User: The target is the DNA mismatch endonuclease Vsr from Prevotellaceae.

Target sequence: MSDRLTIEQRHNNMAAIRGRDTKPEILVRKFLWSRGFRYRLNHPRLPGKPDIVLRKYRTCILVNGCFWHGHEGCKYYVVPKSNTGFWMEKIRRNRERDHEVLHRLAEMGWHTIVIWECELKPAVRENTLESLAFTLNHIFLEDHHIRRYELPEEKPAMVAEPDPRHRD

Starting minibinder: MDEKEEIIKLLKKLAKKYLKKAKSEEERKYYVFRFERAIYDVLQSDDYSIRVPNPGGNGFIRVFFPSPESAIRFLKSLLK

Folding the sequences together gives this model.
């Protein structure tokens, strides 16, 4: 047992050391808190046990890894050449489970927002998080039938195209 | 009335709004791609998972709505 550290375990340990304070979920939580959103971290009665639950907005947030959840069209979703059939089936079942969770949450009256980890990369992170904040506010206002001209006028920030920073 | 048809109608209206505001050919291509994907998802899905634009930016975010009515209300709010 103690000498079963695999190459993956050593790699994961190094990644955890380097990224310990910047996990994608933590980035989302810190942003939300800084903008005055309040949430719960542990809501075990909800399907899929979402880590971020905003009761005021009747909204759950899921932060999905692009490989494990099969983010179609994403460059971070690359199925390994070795044991390809196993990985394809594993990811297919994960996506089916994800869809079941989303349907169960919807049946309970929840909005669910899925954020992919690739959407939290530095080049696009700000746009993703601002979109989340605007979406949550829209959900709340529409659920309470608040008239829209009571919202602050939008003032678009400089828009970073998703790809310009990857050219380097 | 088919709720999917209403959602697609709203997405097309939003696409026109965003394309009218586009300031470059790259921005136009981005919105064309994103709204076509959003409409395709509605056509191919049996749920109300919709990519919605951020009114204050160029981002899109995927929302799984609890009902077609909530999706329609949300999309209408983006047209105002």
């Amino acid at each position: 047992m103690s000498d079963r550290l695999t190459i993956e375990q050593r790699h994961n340990n190094m990644a955890a050391i380097r990224g310990r304070d910047t996990k994608p979920e933590i980035l989302v939580r810190k942003f939300l808190w800084s903008r005055g959103f309040r949430y719960r971290l542990n809501h075990p009665r909800l399907p899929g046990k979402p880590d971020i639950v905003l009761r005021k907005y009747r909204t759950c947030i899921l932060v999905n890894g692009c490989f494990w959840h099969g983010h179609e069209g994403c460059k971070y979703y690359v199925v390994p050449k070795s044991n390809t059939g196993f990985w394809m089936e594993k990811i297919r079942r994960n996506r089916e489970r994800d869809h079941e969770v989303l349907h169960r949450l919807a049946e309970m009256g929840w909005h669910t927002i899925v954020i992919w980890e690739c959407e939290l990369k530095p080049a696009v992170r700000e746009n993703t998080l601002e979109s989340l904040a605007f979406t949550l506010n829209h959900i709340f206002l529409e659920d309470h039938h608040i008239r829209r001209y009571e919202l602050p006028e939008e003032k678009p920030a400089m828009v970073a195209e998703p790809d310009p920073r990857h050219r380097d | 009335m088919d709720e999917k048809e209403e959602i697609i109608k709203l997405l097309k209206k939003l696409a026109k709004k965003y394309l009218k505001k586009a300031k470059s050919e790259e921005e136009r291509k981005y919105y064309v791609f994103r709204f076509e994907r959003a409409i395709y998802d509605v056509l191919q899905s049996d749920d109300y998972s919709i990519r919605v634009p951020n009114p204050g930016g160029n981002g899109f975010i995927r929302v799984f709505f609890p009902s077609p009515e909530s999706a329609i209300r949300f999309l209408k709010s983006l047209l105002k």

Every structure and binding outcome here is computed rather than measured.

The first step makes F65L and P66K in a binder loop. Phe65 packs on the target's His111, and Pro66 on its Ala106, Gly109, Trp110 and His111. What is the expected binding outcome?

Reply: Probably unchanged binding, so the starting design remains the reference. Leu65 still touches His111. Lys66 gives up Ala106 and Trp110 but hydrogen-bonds to His111 through its backbone and takes over a salt bridge to the target's Asp143 from the binder's Arg73. Gains and losses may cancel.

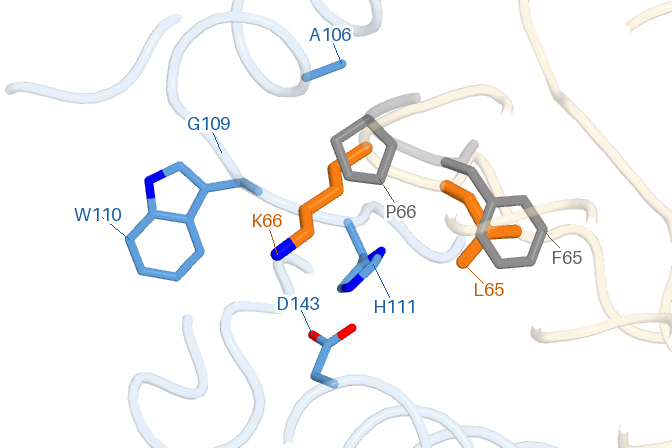
P66K and F65L near target His111 and Asp143, with old side chains gray, new ones orange and target residues blue. Throughout, dashed lines are the polar contacts of just the one model drawn; a bond that most other predictions lack is treated as absent in the text.

User: Next come I61Y and F74H. The binder's Ile61, on its second strand, touches target Ile113, Leu132 and Thr135; its Phe74, on the third helix, touches Thr135, His138 and Ile139. Does the modelled complex tighten or loosen?

Reply: It loosens greatly, with no reliable placement for the binder. Both substitutions bring polar groups to largely nonpolar contacts, and either could be responsible.

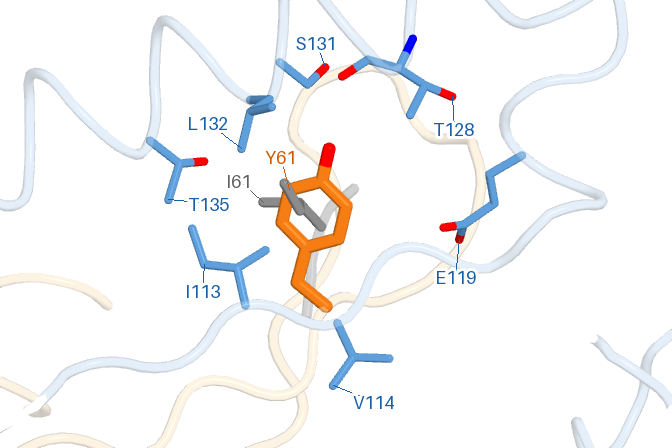
I61Y beside target Ile113, Leu132 and Thr135.

User: S70L and F74L change the binder's third helix, where Ser70 only grazes target His111 and Phe74 rests on Thr135, His138 and Ile139. How does this variant compare with the reference?

Reply: It is predicted to bind more weakly. Leu70 reaches target Asp143 and Ile146, but Leu74 keeps only His138, and the binder's Arg73 loses its salt bridge. Leucine may be too small to replace the ring, though Leu70 could share the blame.

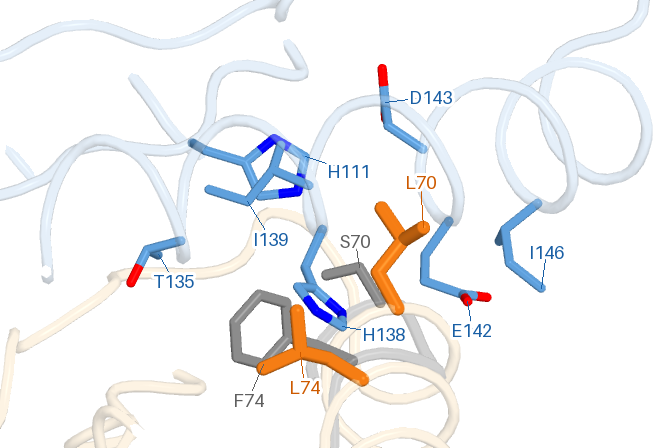
F74L and S70L with target His138, Ile139, Asp143 and Ile146.

User: What is expected from P66D with F74T? The binder's Pro66 sits against target Ala106 and Gly109 through His111, and its Phe74 against Thr135, His138 and Ile139.

Reply: Probably much diminished binding, and no dependable pose emerges. Small polar side chains replace two nonpolar ones, plausibly stripping packing from both patches.

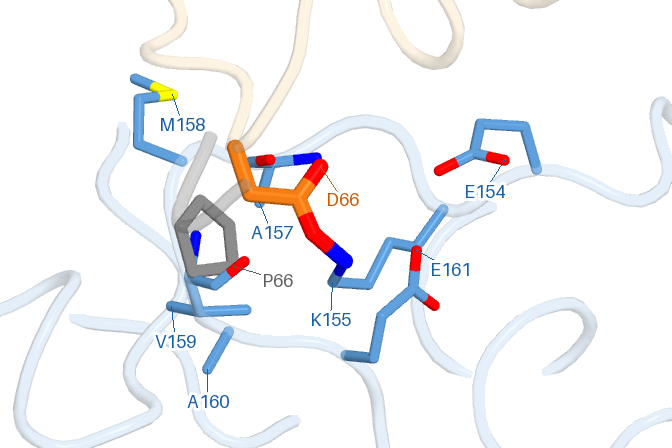
P66D with target residues including Glu154, Lys155 and Met158.

User: Take N58D and F64L. The binder's loop residue Asn58 brushes target Asn127. Its strand residue Phe64 contacts Leu102, His103, Ala106 and Thr112, with a backbone hydrogen bond to Thr112. Is the computed complex tighter or looser?

Reply: Much looser, and the binder's position becomes uncertain. The new negative charge or the lost ring could matter; this pair cannot separate them.

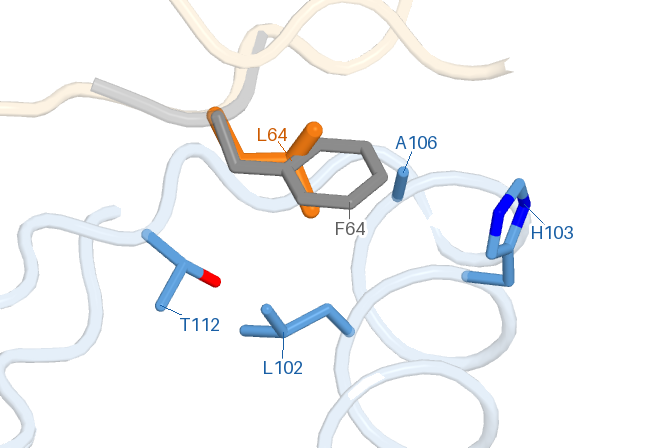
F64L facing target Leu102, His103, Ala106 and Thr112.

User: With G59L and V63S, how does binding compare? The binder's loop residue Gly59 hardly meets target Ser131, while its strand residue Val63 packs on His111.

Reply: It is predicted to be weaker than the reference's. Leu59 gains target Thr128, but Ser63 leaves His111 and only skims Thr112, Ile113 and Thr135. Losing nonpolar bulk may hurt, as may replacing a flexible glycine.

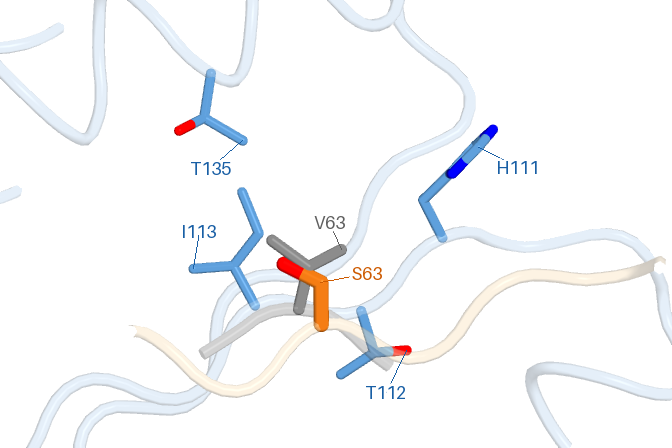
V63S near target His111, Thr112, Ile113 and Thr135.

User: R62Q and V63I alter the binder's second strand. Arg62 lightly touches target Thr112 through Val114, and Val63 leans on His111. What outcome is expected?

Reply: Probably unchanged binding. Gln62 packs on target Val114 and pairs with its backbone, while Ile63 keeps His111 and adds Thr135. The strand seems to accommodate both, but the extra contacts bring no clear gain.

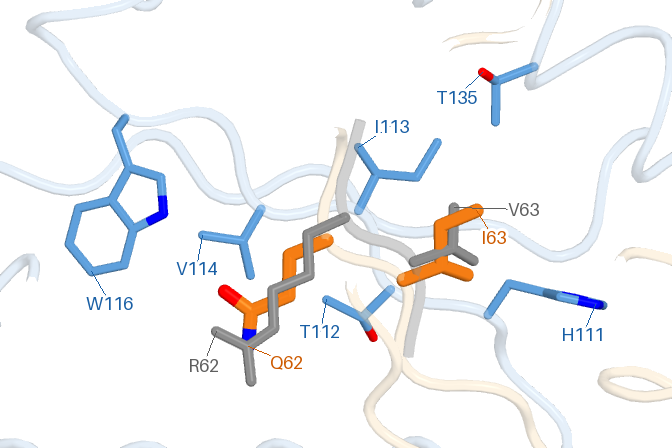
V63I and R62Q along target His111 through Val114 and Thr135.

User: Now F65L is paired with S77D. The binder's Phe65 touches target His111, and its Ser77, on the third helix, touches Glu142. Does the model tighten or loosen?

Reply: It loosens sharply, leaving no trustworthy pose. F65L was tolerated alongside P66K, so suspicion falls on Asp77, whose negative charge would face the target's Glu142.

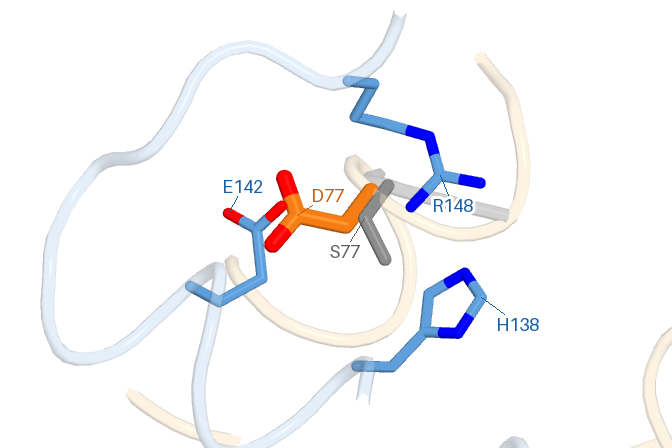
S77D, laid onto the earlier design's pose, near target His138, Glu142 and Arg148.

User: How does a variant with S77A and K80A compare? The binder's Ser77 meets target Glu142, and its terminal Lys80 has no lasting contact.

Reply: It is predicted to bind about as the reference does. Ala77 touches target His138 and Glu142, and Ala80 stays free. The serine hydroxyl appears dispensable.

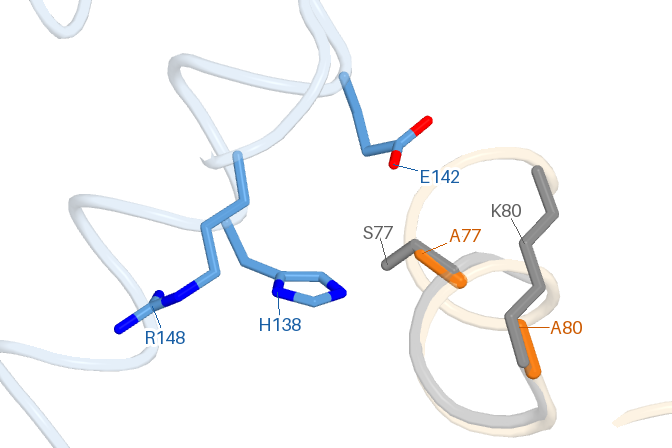
S77A and K80A with target His138, Glu142 and Arg148.

User: What is expected of I61Q and R73E? The binder's Ile61 lies on target Ile113, Leu132 and Thr135, and its helical Arg73 forms a salt bridge with Asp143.

Reply: Probably far weaker binding, with no settled pose. Glutamine puts an amide on a nonpolar patch, and glutamate may turn attraction to Asp143 into repulsion. Either could suffice.

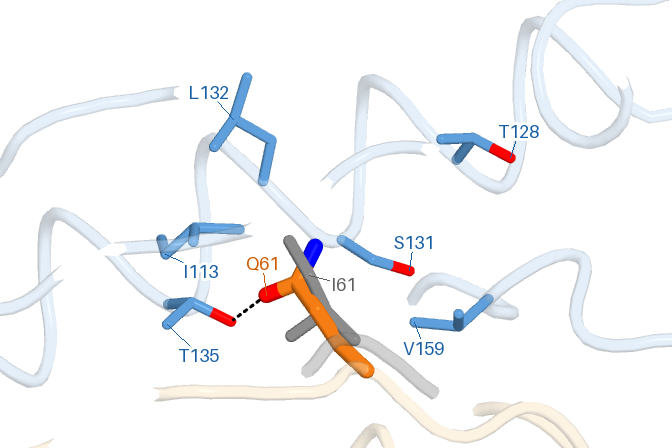
I61Q beside target Ile113, Leu132 and Thr135.

User: Consider K21R and I61M. Lys21, on the binder's first helix, makes no steady contact; Ile61 again sits on target Ile113, Leu132 and Thr135. Does the modelled complex tighten or loosen?

Reply: It tightens, and this variant becomes the reference. Met61 retains all three contacts and adds target Ser131, while the binder's Asn58 gains a backbone hydrogen bond to Asn127. Arg21 stays off the interface, so a better fit by the flexible, nonpolar methionine is the likelier cause, though it is not tested alone.

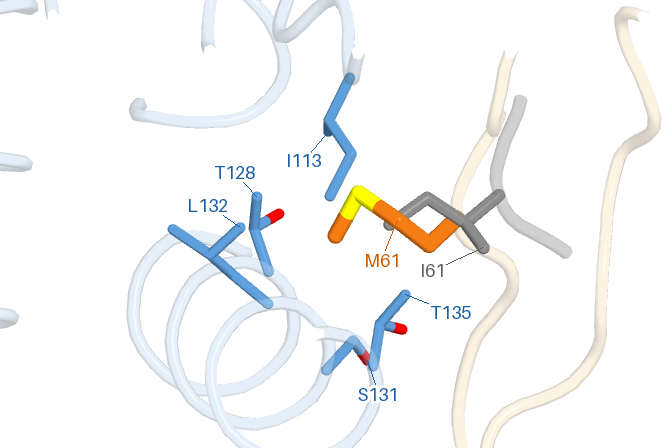
I61M among target Ile113, Ser131, Leu132 and Thr135.

User: S77L and L78Y come next, on the binder's third helix. Ser77 now hydrogen-bonds to target His138 and touches Glu142; Leu78 packs on Phe134 and His138. How does the variant compare?

Reply: It is predicted to bind far more tightly and becomes the reference. Leu77 packs on target Leu141 and Glu142, and Tyr78 on Phe134 and His138. The binder shifts, its Asp46 gaining hydrogen bonds to target His99 and His103 as its Val63 leaves His111. The larger side chains probably cover this target helix better, but neither can be credited alone.

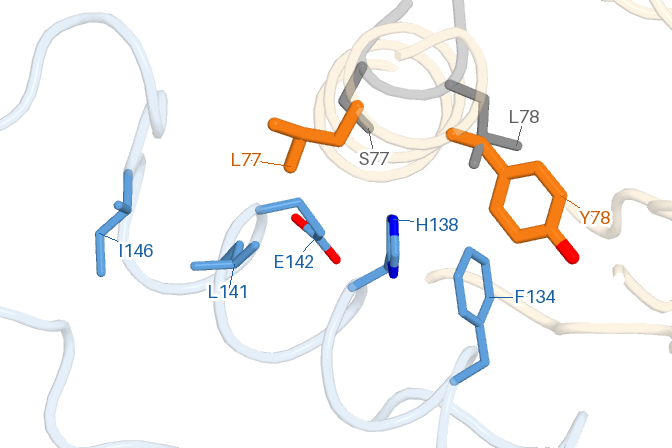
S77L and L78Y against target Phe134, His138, Leu141 and Glu142.

User: In a binder loop, Asn54 hydrogen-bonds to target Ser131 and Gly56 grazes Asn127. What is the expected outcome of N54K and G56N?

Reply: Probably unchanged binding. Lys54 trades the Ser131 hydrogen bond for one to target Thr128 and a salt bridge to Glu119, while Asn56 still only grazes Asn127. These polar contacts may be roughly interchangeable.

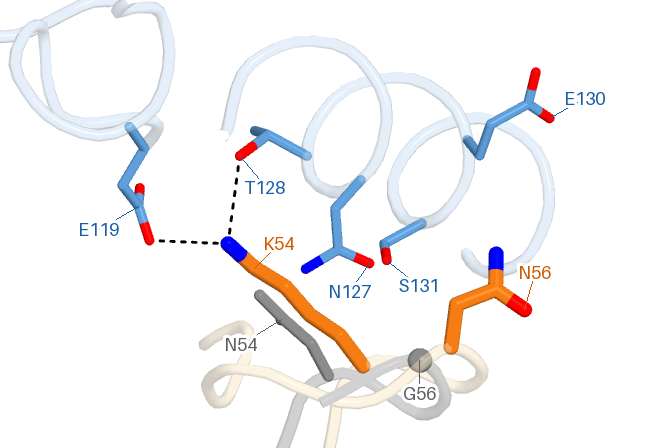
N54K and G56N near target Glu119, Asn127, Thr128 and Ser131.

User: What about P66Y and K76E? The binder's Pro66 contacts target Ala106 and Gly109 through His111; its helical Lys76 has no steady partner. Is the modelled complex tighter or looser?

Reply: Much looser. Tyr66 keeps those contacts and adds a backbone hydrogen bond to His111, but the binder's Ser70 loses hydrogen bonds to target His111 and Glu142, and its Arg73 loses one to Glu142. The bulky ring may disturb the adjoining helix, or Glu76 may be unwelcome near the target's acidic residues.

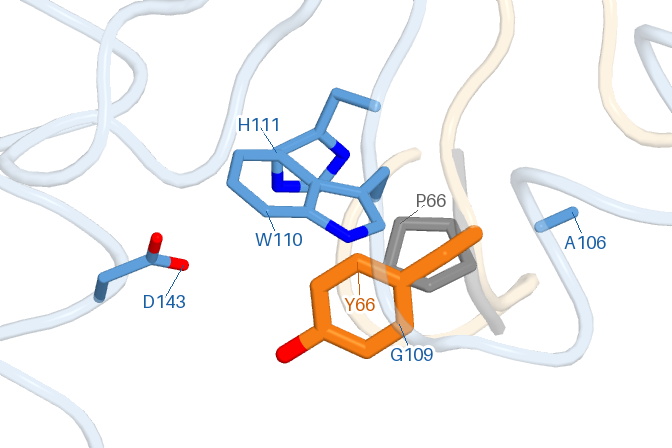
P66Y with target Ala106, Gly109, Trp110 and His111.

User: How does P55V with F64T compare? The binder's loop residue Pro55 touches target Ser131 and Phe134; its Phe64 packs on Leu102 and Thr112 and pairs with Thr112's backbone.

Reply: It is predicted to bind much as the reference does. Val55 keeps both contacts and adds a backbone hydrogen bond to Ser131. Thr64 loses the packing but keeps the pairing, and the binder's Arg62 pairs with target Val114. Backbone bonds may matter more here than the ring, which casts suspicion on N58D in the earlier step with F64L.

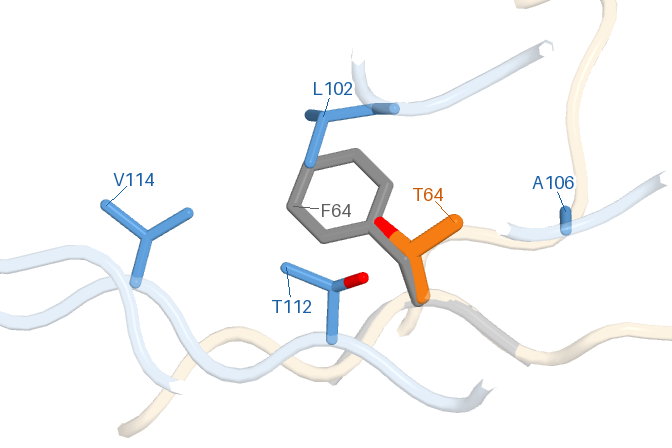
F64T near target Leu102, Thr112 and Val114.

User: What is expected from F65W and S70R? The binder's Phe65 packs on target His111, and its Ser70 hydrogen-bonds to His111 and Glu142.

Reply: Probably greatly diminished binding. Trp65 adds target Ile139 and Arg70 forms a salt bridge with Asp143, but Ser70's hydrogen bonds vanish and the pose shifts. The binder's Asp46 loses its bond to target His99, and its Gly57 and Asn58 lose theirs to Asn127. The added bulk may pry the binder out of position.

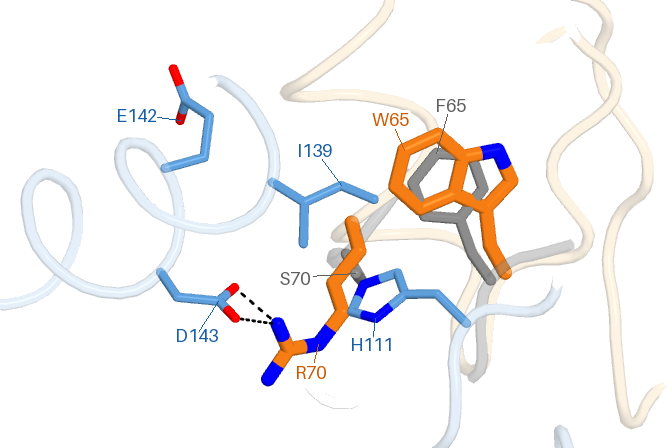
F65W and S70R beside target His111, Ile139, Glu142 and Asp143.

User: Which design is best overall, and what does this target want?

Reply: The best carries K21R, I61M, S77L and L78Y, and is predicted to bind far better than the start, with a confidently modelled interface.

Final sequence: MDEKEEIIKLLKKLAKKYLKRAKSEEERKYYVFRFERAIYDVLQSDDYSIRVPNPGGNGFMRVFFPSPESAIRFLKLYLK

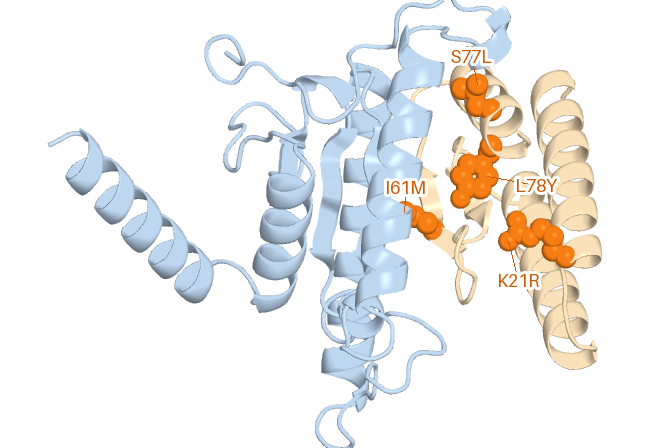
The final complex, with the target pale blue, the binder pale orange and side chains that differ from the start as orange spheres.

The predictions favor a binder strand paired with the target's backbone at Thr112, plus nonpolar packing along the target helix from Ser131 to Glu142. On the binder, they favor methionine at 61 against target Ile113 and Leu132, valine or isoleucine at 63, phenylalanine at 74 against Ile139, and leucine at 77 with tyrosine at 78 over Leu141, His138 and Phe134. The binder's small Ser70 and positive Arg73 supply polar contacts around target Glu142, and its Asp46 reaches His99 and His103. Binder positions 54 to 56, 62 and 64 tolerate some change.

The predictions discourage polar replacements at binder positions 61, 63 and 74, and large additions around 65, 66 and 70. Every variant adding an acidic residue, at 58, 66, 73, 76 or 77, is predicted to bind far worse. Since substitutions always come in pairs, these preferences remain inferences.